Substitutions in a minibinder designed against a Linum S-protein homolog

The target is an S-protein homolog from Linum.

Target sequence: MMMMMKRKLVVLAATLLIMAARPSDAFPSTVYIENWMTTDRALSAHCRSRDSDIGEHSLPMGAHLEWSFELDMFDRTLFWCDLAAAGEWLRFDAYKGKDSHKLGSFAHYVVKDDGVYLLDGENEQLKGQWNR

Starting binder sequence: YEDRIFRGLEGRSDEERIRYLYRELKRLERAQRAGRGSSRRFRRLYRRVRADYVRALRRYARAQ

Structure prediction before any mutation:
């Protein structure tokens, strides 16, 4: 009886070590949003997920917002952002767990006069346009 | 590993640095997914490469 308990305990410990090691070893994913608009006006950014509220931030021209998080093991992570400037607004999905292979650990956005763009080192991809 | 990445930056313009550093970020992400990047030191390397990428991009954008 004691020997069987030791064997079960060893299996439990090994399982817990595997699960504990995986979350602590991953790169945290980071979203980065920069205000690249050419007008001297602040960008309001409010980013959220079901479980997190990054808060409302006012970003002067050239400023940025960034936050980091660990991915959901089941690819259910979703951060969406509401952007506003000078009476205009837009909403876009800043990070979807199902896109983690493409986005990686660093999702880098810049906000221009016509909308928000995702940067991938060489190219810019339009992700949202201002609404009136 | 670190020395290889930062030797690769020698003599590059900001435009070249942006391309190079982005590729290195993706290489580090792939290595981490394959189980090679488990240390605090490896995470620090990733953040350093990312910081250099962002700085190069900002310099390039200002020069335009």
């Amino acid at each position: 009886m004691m020997m069987m308990m030791k064997r079960k305990l060893v299996v439990l410990a090994a399982t817990l070590l595997i699960m504990a090691a995986r979350p602590s070893d991953a790169f945290p994913s980071t979203v980065y949003i920069e205000n690249w608009m050419t007008t001297d006006r602040a960008l309001s950014a409010h980013c959220r997920s079901r479980d997190s509220d990054i808060g409302e931030h006012s970003l002067p021209m050239g400023a940025h917002l960034e936050w980091s998080f660990e991915l959901d093991m089941f690819d259910r992570t979703l951060f969406w952002c509401d952007l506003a400037a000078a009476g205009e607004w837009l909403r876009f999905d800043a990070y979807k767990g199902k896109d983690s292979h493409k986005l990686g650990s660093f999702a880098h956005y810049v906000v221009k006069d016509d909308g928000v763009y995702l940067l991938d080192g060489e190219n810019e991809q339009l992700k949202g346009q201002w609404n009136r | 590993y670190e020395d290889r990445i930062f030797r690769g930056l020698e003599g590059r313009s900001d435009e070249e640095r942006i391309r190079y550093l982005y590729r290195e970020l993706k290489r580090l992400e792939r290595a981490q997914r394959a189980g090679r990047g488990s240390s605090r030191r490896f995470r620090r390397l990733y953040r350093r490469v990312r910081a250099d990428y962002v700085r190069a991009l900002r310099r390039y954008a200002r020069a335009q």

All structures and binding outcomes described here are computational predictions, and none has been measured.

The first variant carries Y22E, in the binder's second helix. The bottom line is far poorer predicted binding than for the starting design. Binder Tyr22 rests against target Asp120 and Gly121, whereas the glutamate variant cannot be placed reliably on the target. Losing the ring and bringing a negative charge near Asp120 probably both contribute. The starting sequence remains the working design, on which the next substitution is made.

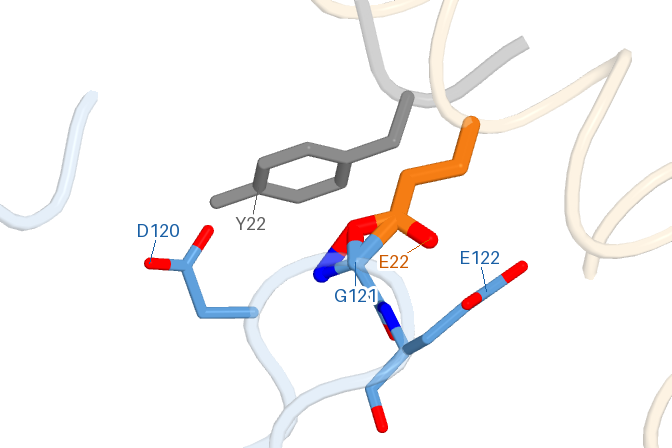
Y22E beside target Asp120, Gly121 and Glu122, with the old side chain in gray, the new one in orange and target residues in blue. The close-ups each come from a single predicted structure, whose polar contacts are dashed; the description keeps to bonds found in a majority of the models.

The binder with E29H, also in helix 2, is predicted to be much weaker than the working design. Binder Glu29 contacts target Phe27, Gly104 and Ser105 and hydrogen-bonds to the Ser105 backbone. With histidine, no dependable bound arrangement emerges, perhaps because the ring cannot reproduce the carboxylate's hydrogen bond. Glu29 is retained.

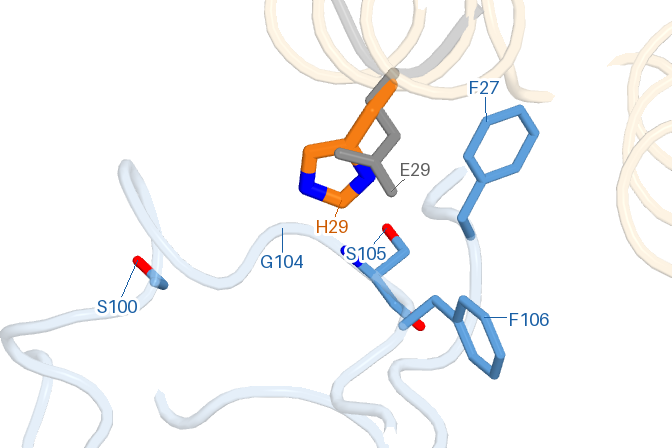
E29H overlaid on the earlier design's pose, with target Phe27, Ser100, Gly104, Ser105 and Phe106.

For L25K, in the same helix, predicted binding is far lower. Binder Leu25 only grazes target Phe106, yet lysine here leaves the binding mode uncertain. A plausible reason is the cost of partly burying a charge beside a hydrophobic ring. The substitution is dropped.

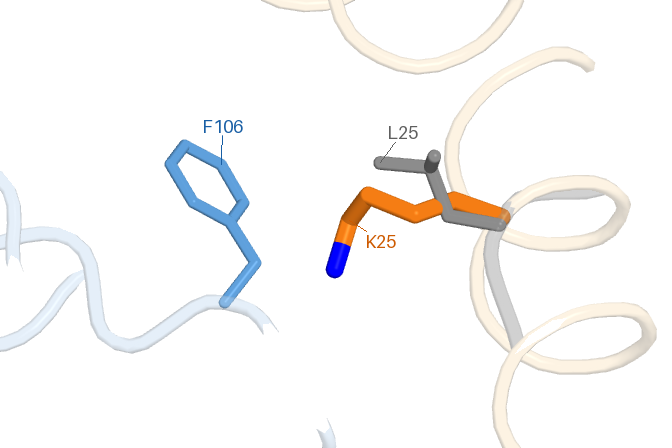
L25K overlaid on the earlier design's pose, with target Phe106.

The net result of L25M is improved predicted binding. Binder Met25 settles against target Phe106, which leucine scarcely reaches, and binder Arg50 gains a salt bridge to target Glu66. Methionine is long and flexible like lysine but uncharged, which suggests that this site rewards reach only when the side chain is nonpolar. This variant becomes the working design.

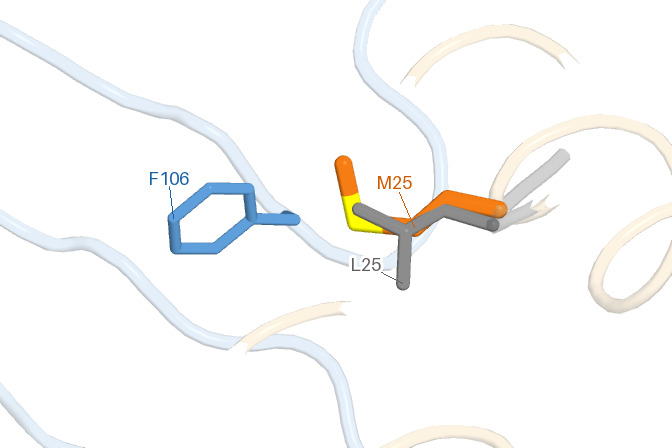
L25M with target Phe106.

With Y22D, the binder is a weaker predicted hit than the working design. Binder Asp22 keeps the tyrosine's contact with target Gly121 but puts a negative charge close to target Asp120. Binder Lys26 gains a salt bridge to Asp120 while losing its hydrogen bond to the target's Leu103 backbone, and binder Ile18 and Tyr53 no longer press against Gly121. Both acidic replacements are thus unfavorable, consistent with charge repulsion and loss of the ring. Tyr22 stays.

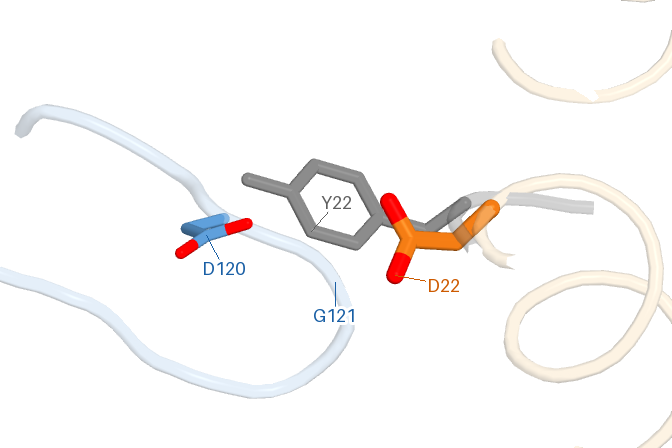
Y22D with target Asp120 and Gly121.

For Y53V, in the binder's third helix, computed binding is lower. Binder Tyr53 lies against target Phe106 and Gly121 and hydrogen-bonds to the Gly121 backbone, while valine merely brushes target His108. Binder Tyr22 gains a hydrogen bond to the target's Leu119 backbone, but binder Ile18 loses its Gly121 contact and binder Arg50 its salt bridge to target Glu66. Valine's short reach and modest helix propensity may both count against it, and it is not kept.

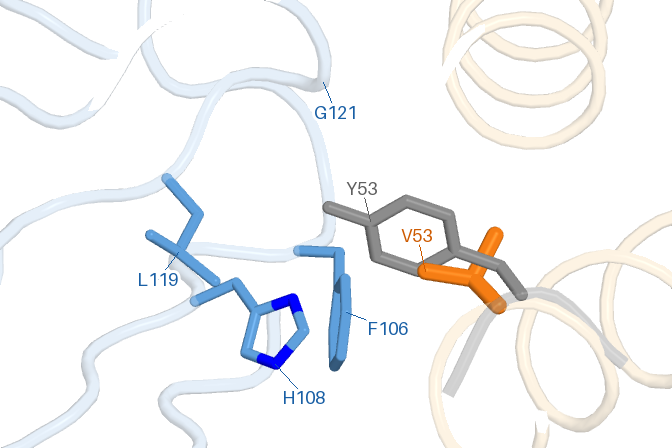
Y53V with target Phe106, His108, Leu119 and Gly121.

The bottom line on Y53R is essentially unaffected predicted binding. Arginine preserves the hydrogen bond to the target's Gly121 backbone, though not the ring's packing. Contacts also lapse between binder Ile18, Lys26 and Leu57 and target Gly121, Leu103 and Trp36, respectively. A long, helix-compatible side chain apparently can stand in for the aromatic ring. With no clear gain, the working design keeps Tyr53.

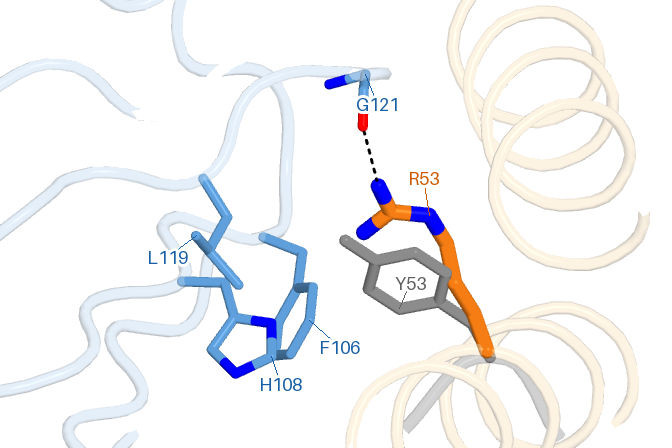
Y53R with target Phe106, His108, Leu119 and Gly121.

The binder with R50L, in helix 3, is a far weaker hit in the predictions than the working design. Binder Arg50 lies along target Thr30 and Phe106, hydrogen-bonds to Thr30 and forms a salt bridge with target Glu66. Leucine can make neither polar interaction, which may explain why the variant has no well-defined placement on the target. Arg50 is retained.

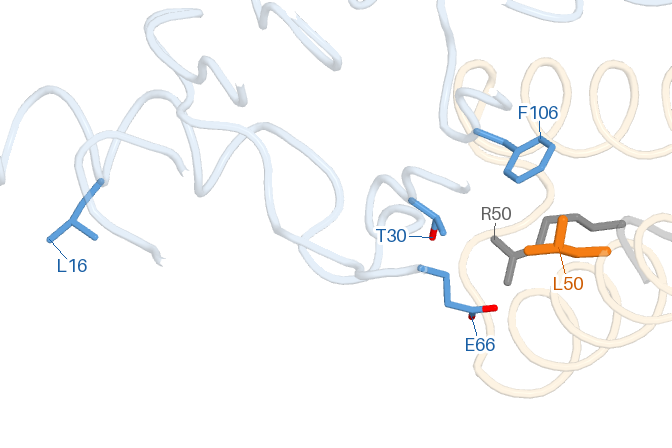
R50L with target Leu16, Thr30, Glu66 and Phe106.

For V54I, one turn along helix 3, modelled binding holds steady. Isoleucine contacts target Tyr32 and Phe106 just as valine does, while the salt bridge from binder Arg50 to target Glu66 disappears. This aromatic patch seems to accommodate an extra carbon without rewarding it, and the salt bridge appears dispensable. Val54 stays.

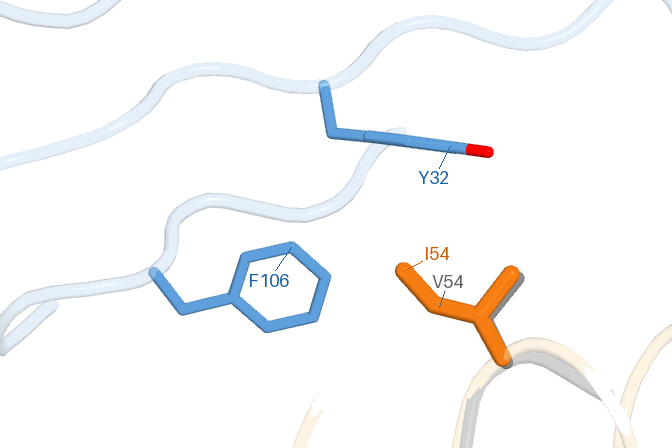
V54I with target Tyr32 and Phe106.

On balance, Y46W in helix 3 leaves predicted binding about the same. Binder Tyr46 sits against target Phe27 and Ser105, and tryptophan keeps both contacts while extending to target Phe106. Either aromatic ring appears to cover this surface adequately, so the added contact brings no evident benefit. The substitution is not carried forward.

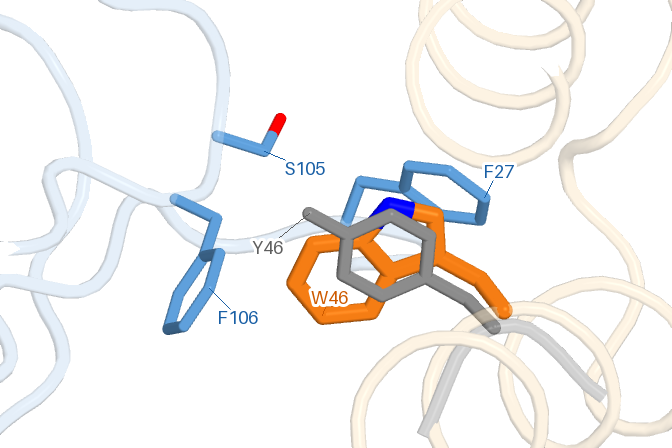
Y46W with target Phe27, Ser105 and Phe106.

With E29M, the binder is expected to be much weaker than the working design. Whereas binder Glu29 nestles against target Phe27, Gly104 and Ser105, the methionine variant yields no trustworthy complex. Methionine has similar reach but lacks the carboxylate, so this result and the histidine result together point to the hydrogen bond with the Ser105 backbone as the likely requirement. Glu29 again stays.

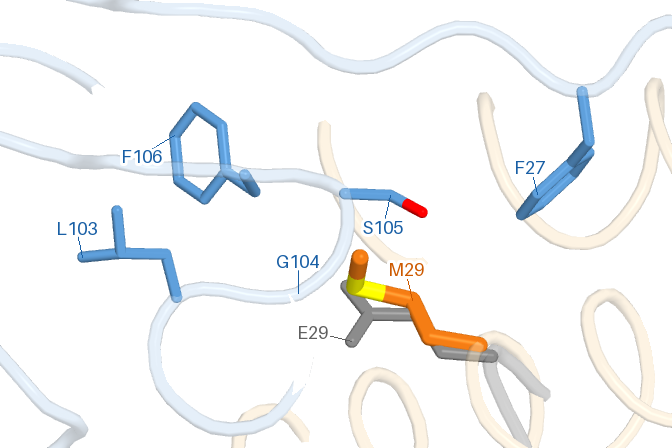
E29M overlaid on the earlier design's pose, with target Phe27, Leu103, Gly104, Ser105 and Phe106.

For R47Q, in helix 3, predicted binding is steady. Neither arginine nor glutamine makes a lasting contact with the target from this position, which probably explains why removing the positive charge matters so little. The working design is unchanged.

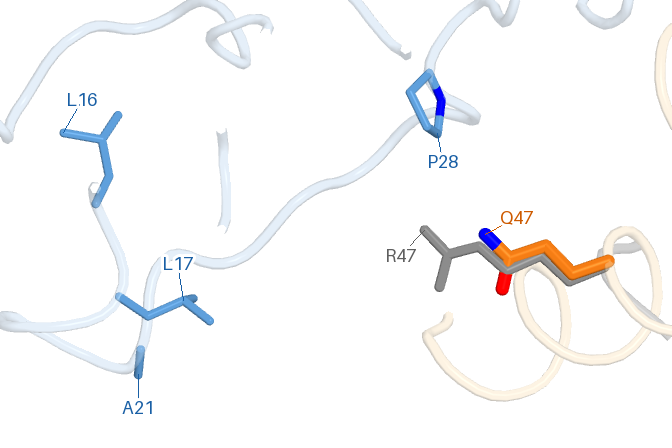
R47Q with target Leu16, Leu17, Ala21 and Pro28.

The overall result for Y53T is far poorer predicted binding. Binder Tyr53 engages target Phe106 and Gly121, but the threonine variant cannot be positioned with confidence. Like valine, threonine is short and branched at the beta carbon, a shape that may suit neither the helix nor the distance to the target. The contacts do not explain why it fares worse than valine. It is discarded.

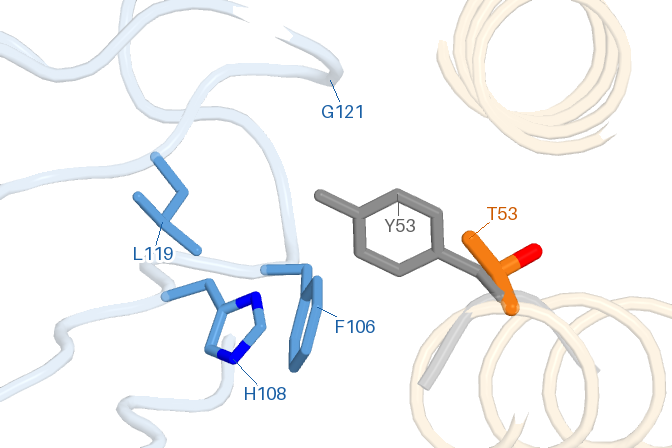
Y53T overlaid on the earlier design's pose, with target Phe106, His108, Leu119 and Gly121.

The binder with F42W, early in helix 3, is predicted to be comparable to the working design. Binder Phe42 touches target Phe27, whereas tryptophan finds no persistent partner. Elsewhere, binder Tyr22 gains a hydrogen bond to the target's Asp120 backbone, and binder Lys26 loses its bond to the target's Leu103 backbone. The Phe42 contact may be expendable because other binder residues also cover Phe27. The substitution is not adopted.

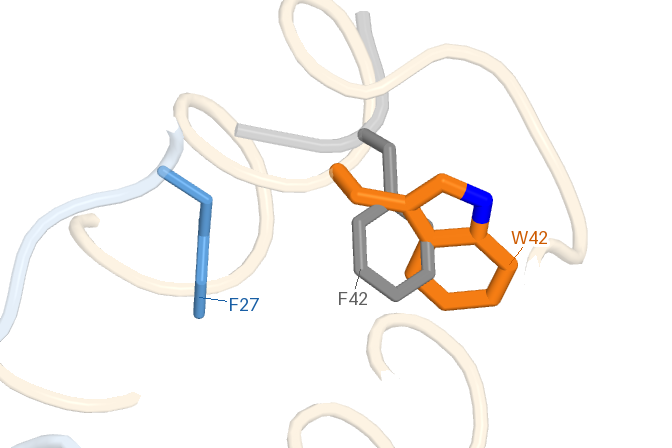
F42W with target Phe27.

For V54P, computed binding is far lower. Binder Val54 rests on target Tyr32 and Phe106, and with proline no credible bound structure is obtained. Proline lacks the backbone amide hydrogen that a helix uses, so it probably distorts helix 3 in the middle of its binding face, which the tolerated isoleucine would not do. Val54 is retained.

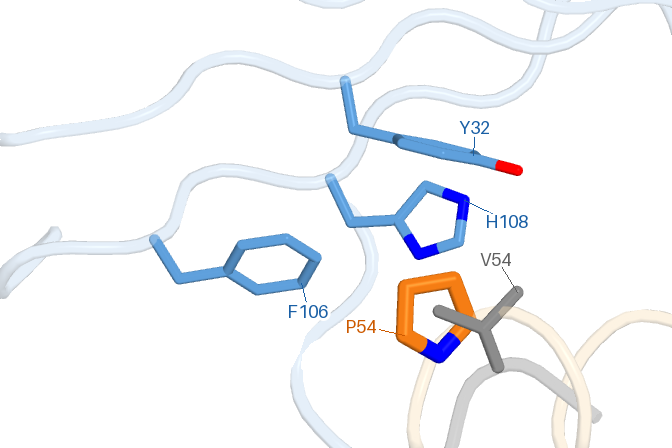
V54P overlaid on the earlier design's pose, with target Tyr32, Phe106 and His108.

The bottom line on L57H, farther along helix 3, is improved predicted binding. Binder Leu57 contacts target Trp36 and Leu119. Histidine keeps Leu119, meets target His108 and hydrogen-bonds to the target's Gly121 backbone. Binder Tyr22 also gains a hydrogen bond to target Asp120, although binder Lys26 loses its bond to the target's Leu103 backbone and binder Arg58 its packing against target Glu34. A ring that can both pack and hydrogen-bond plausibly suits this partly polar site better than leucine. His57 joins Met25 in the working design.

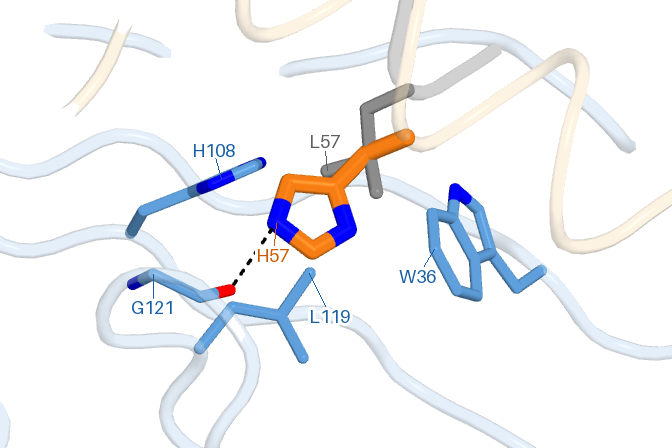
L57H with target Trp36, His108, Leu119 and Gly121.

With Q32R, in helix 2, the binder is a comparable predicted hit to the working design. Glutamine and arginine both lie against target Ala26 and Phe27. The contact probably relies on the aliphatic stretch that they share, with the added charge contributing little. Gln32 stays.

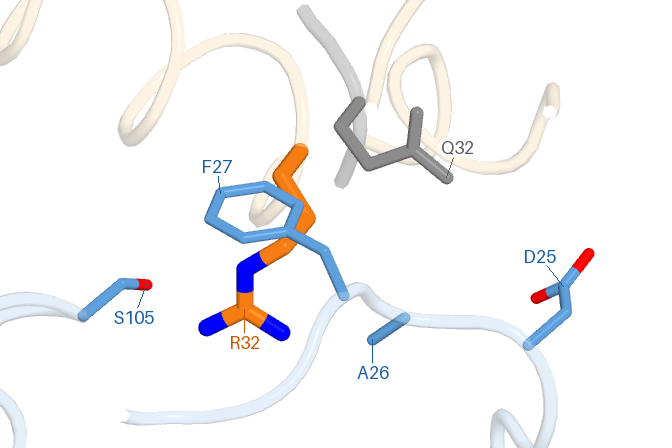
Q32R with target Asp25, Ala26, Phe27 and Ser105.

For R33A, at the neighboring position, modelled binding is about the same. Neither side chain engages the target consistently. Binder Glu29 loses its contact with target Phe27, and binder Arg43 its hydrogen bond to the target's Ser24 backbone, which suggests that neither interaction is critical. The working design keeps Arg33.

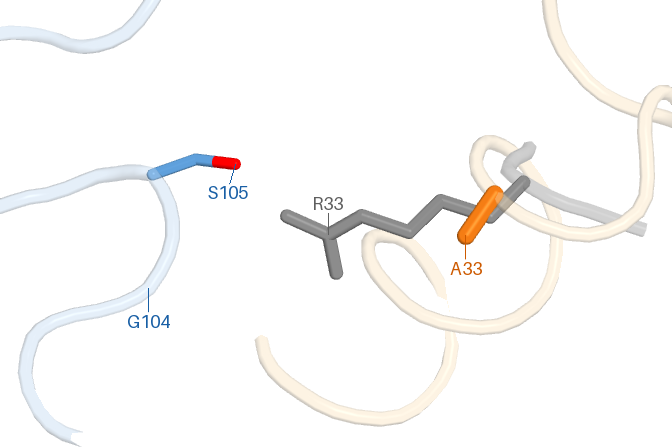
R33A with target Gly104 and Ser105.

The net effect of Y53E is improved predicted binding. Glutamate gives up the tyrosine's packing and its hydrogen bond to the target's Gly121 backbone, and only skims target Phe106, His108 and Gly121. Binder Lys26 gains a hydrogen bond to the target's Lys102 backbone, but the contacts do not readily explain the improvement. Binder His57 now also bonds to Gly121 and may make the tyrosine redundant, although Y53E is not tested without it. Like arginine, glutamate also suits a helix better than valine or threonine. The substitution is carried forward.

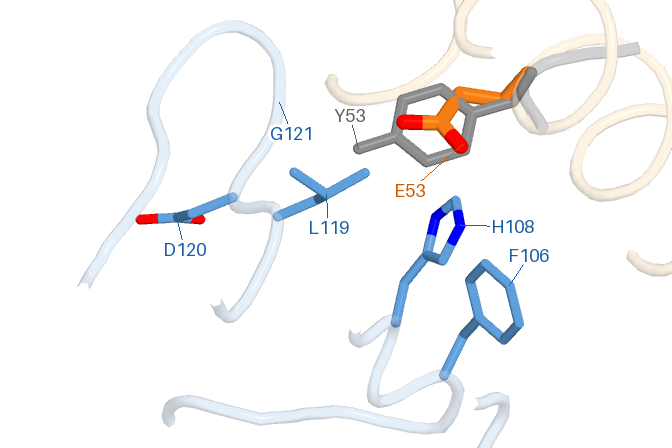
Y53E with target Phe106, His108, Leu119, Asp120 and Gly121.

The best design overall combines L25M, L57H and Y53E. It is predicted to bind far better than the starting design, and its interface is modelled with confidence.

Final binder sequence: YEDRIFRGLEGRSDEERIRYLYREMKRLERAQRAGRGSSRRFRRLYRRVRADEVRAHRRYARAQ

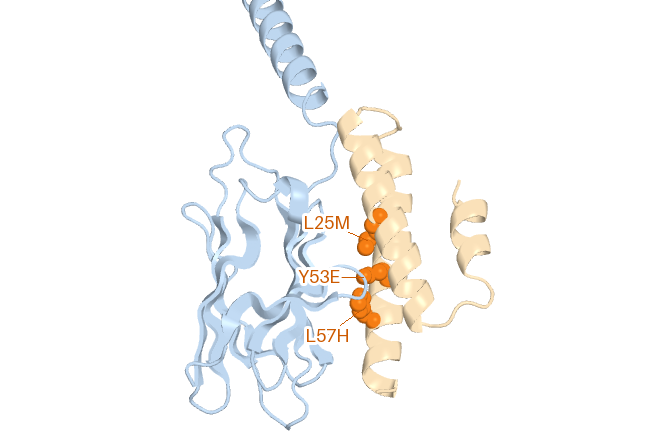
The whole final complex, with the target in pale blue, the binder in pale orange and the side chains changed by L25M, Y53E and L57H as orange spheres.

The predictions favor a binder whose two contacting helices cover target Phe27 and Phe106 while hydrogen-bonding to nearby loop backbone. On helix 2, they favor tyrosine at 22 against target Asp120 and Gly121, a long nonpolar methionine at 25 against Phe106, and glutamate at 29 for the backbone of target Ser105. On helix 3, they favor arginine at 50 for target Thr30 and Phe106, and histidine at 57, which in the final complex contacts target Trp36, His108 and Leu119 and bonds to Gly121. Tyrosine or tryptophan serves at 46, and valine or isoleucine at 54. Alongside His57, glutamate is preferred to tyrosine at 53 despite little direct contact.

Binder positions 32, 33, 42 and 47 each tolerate the one substitution tried. The predictions disfavor acidic residues at 22, lysine at 25, histidine or methionine in place of the carboxylate at 29, leucine at 50, short beta-branched residues at 53 and proline at 54.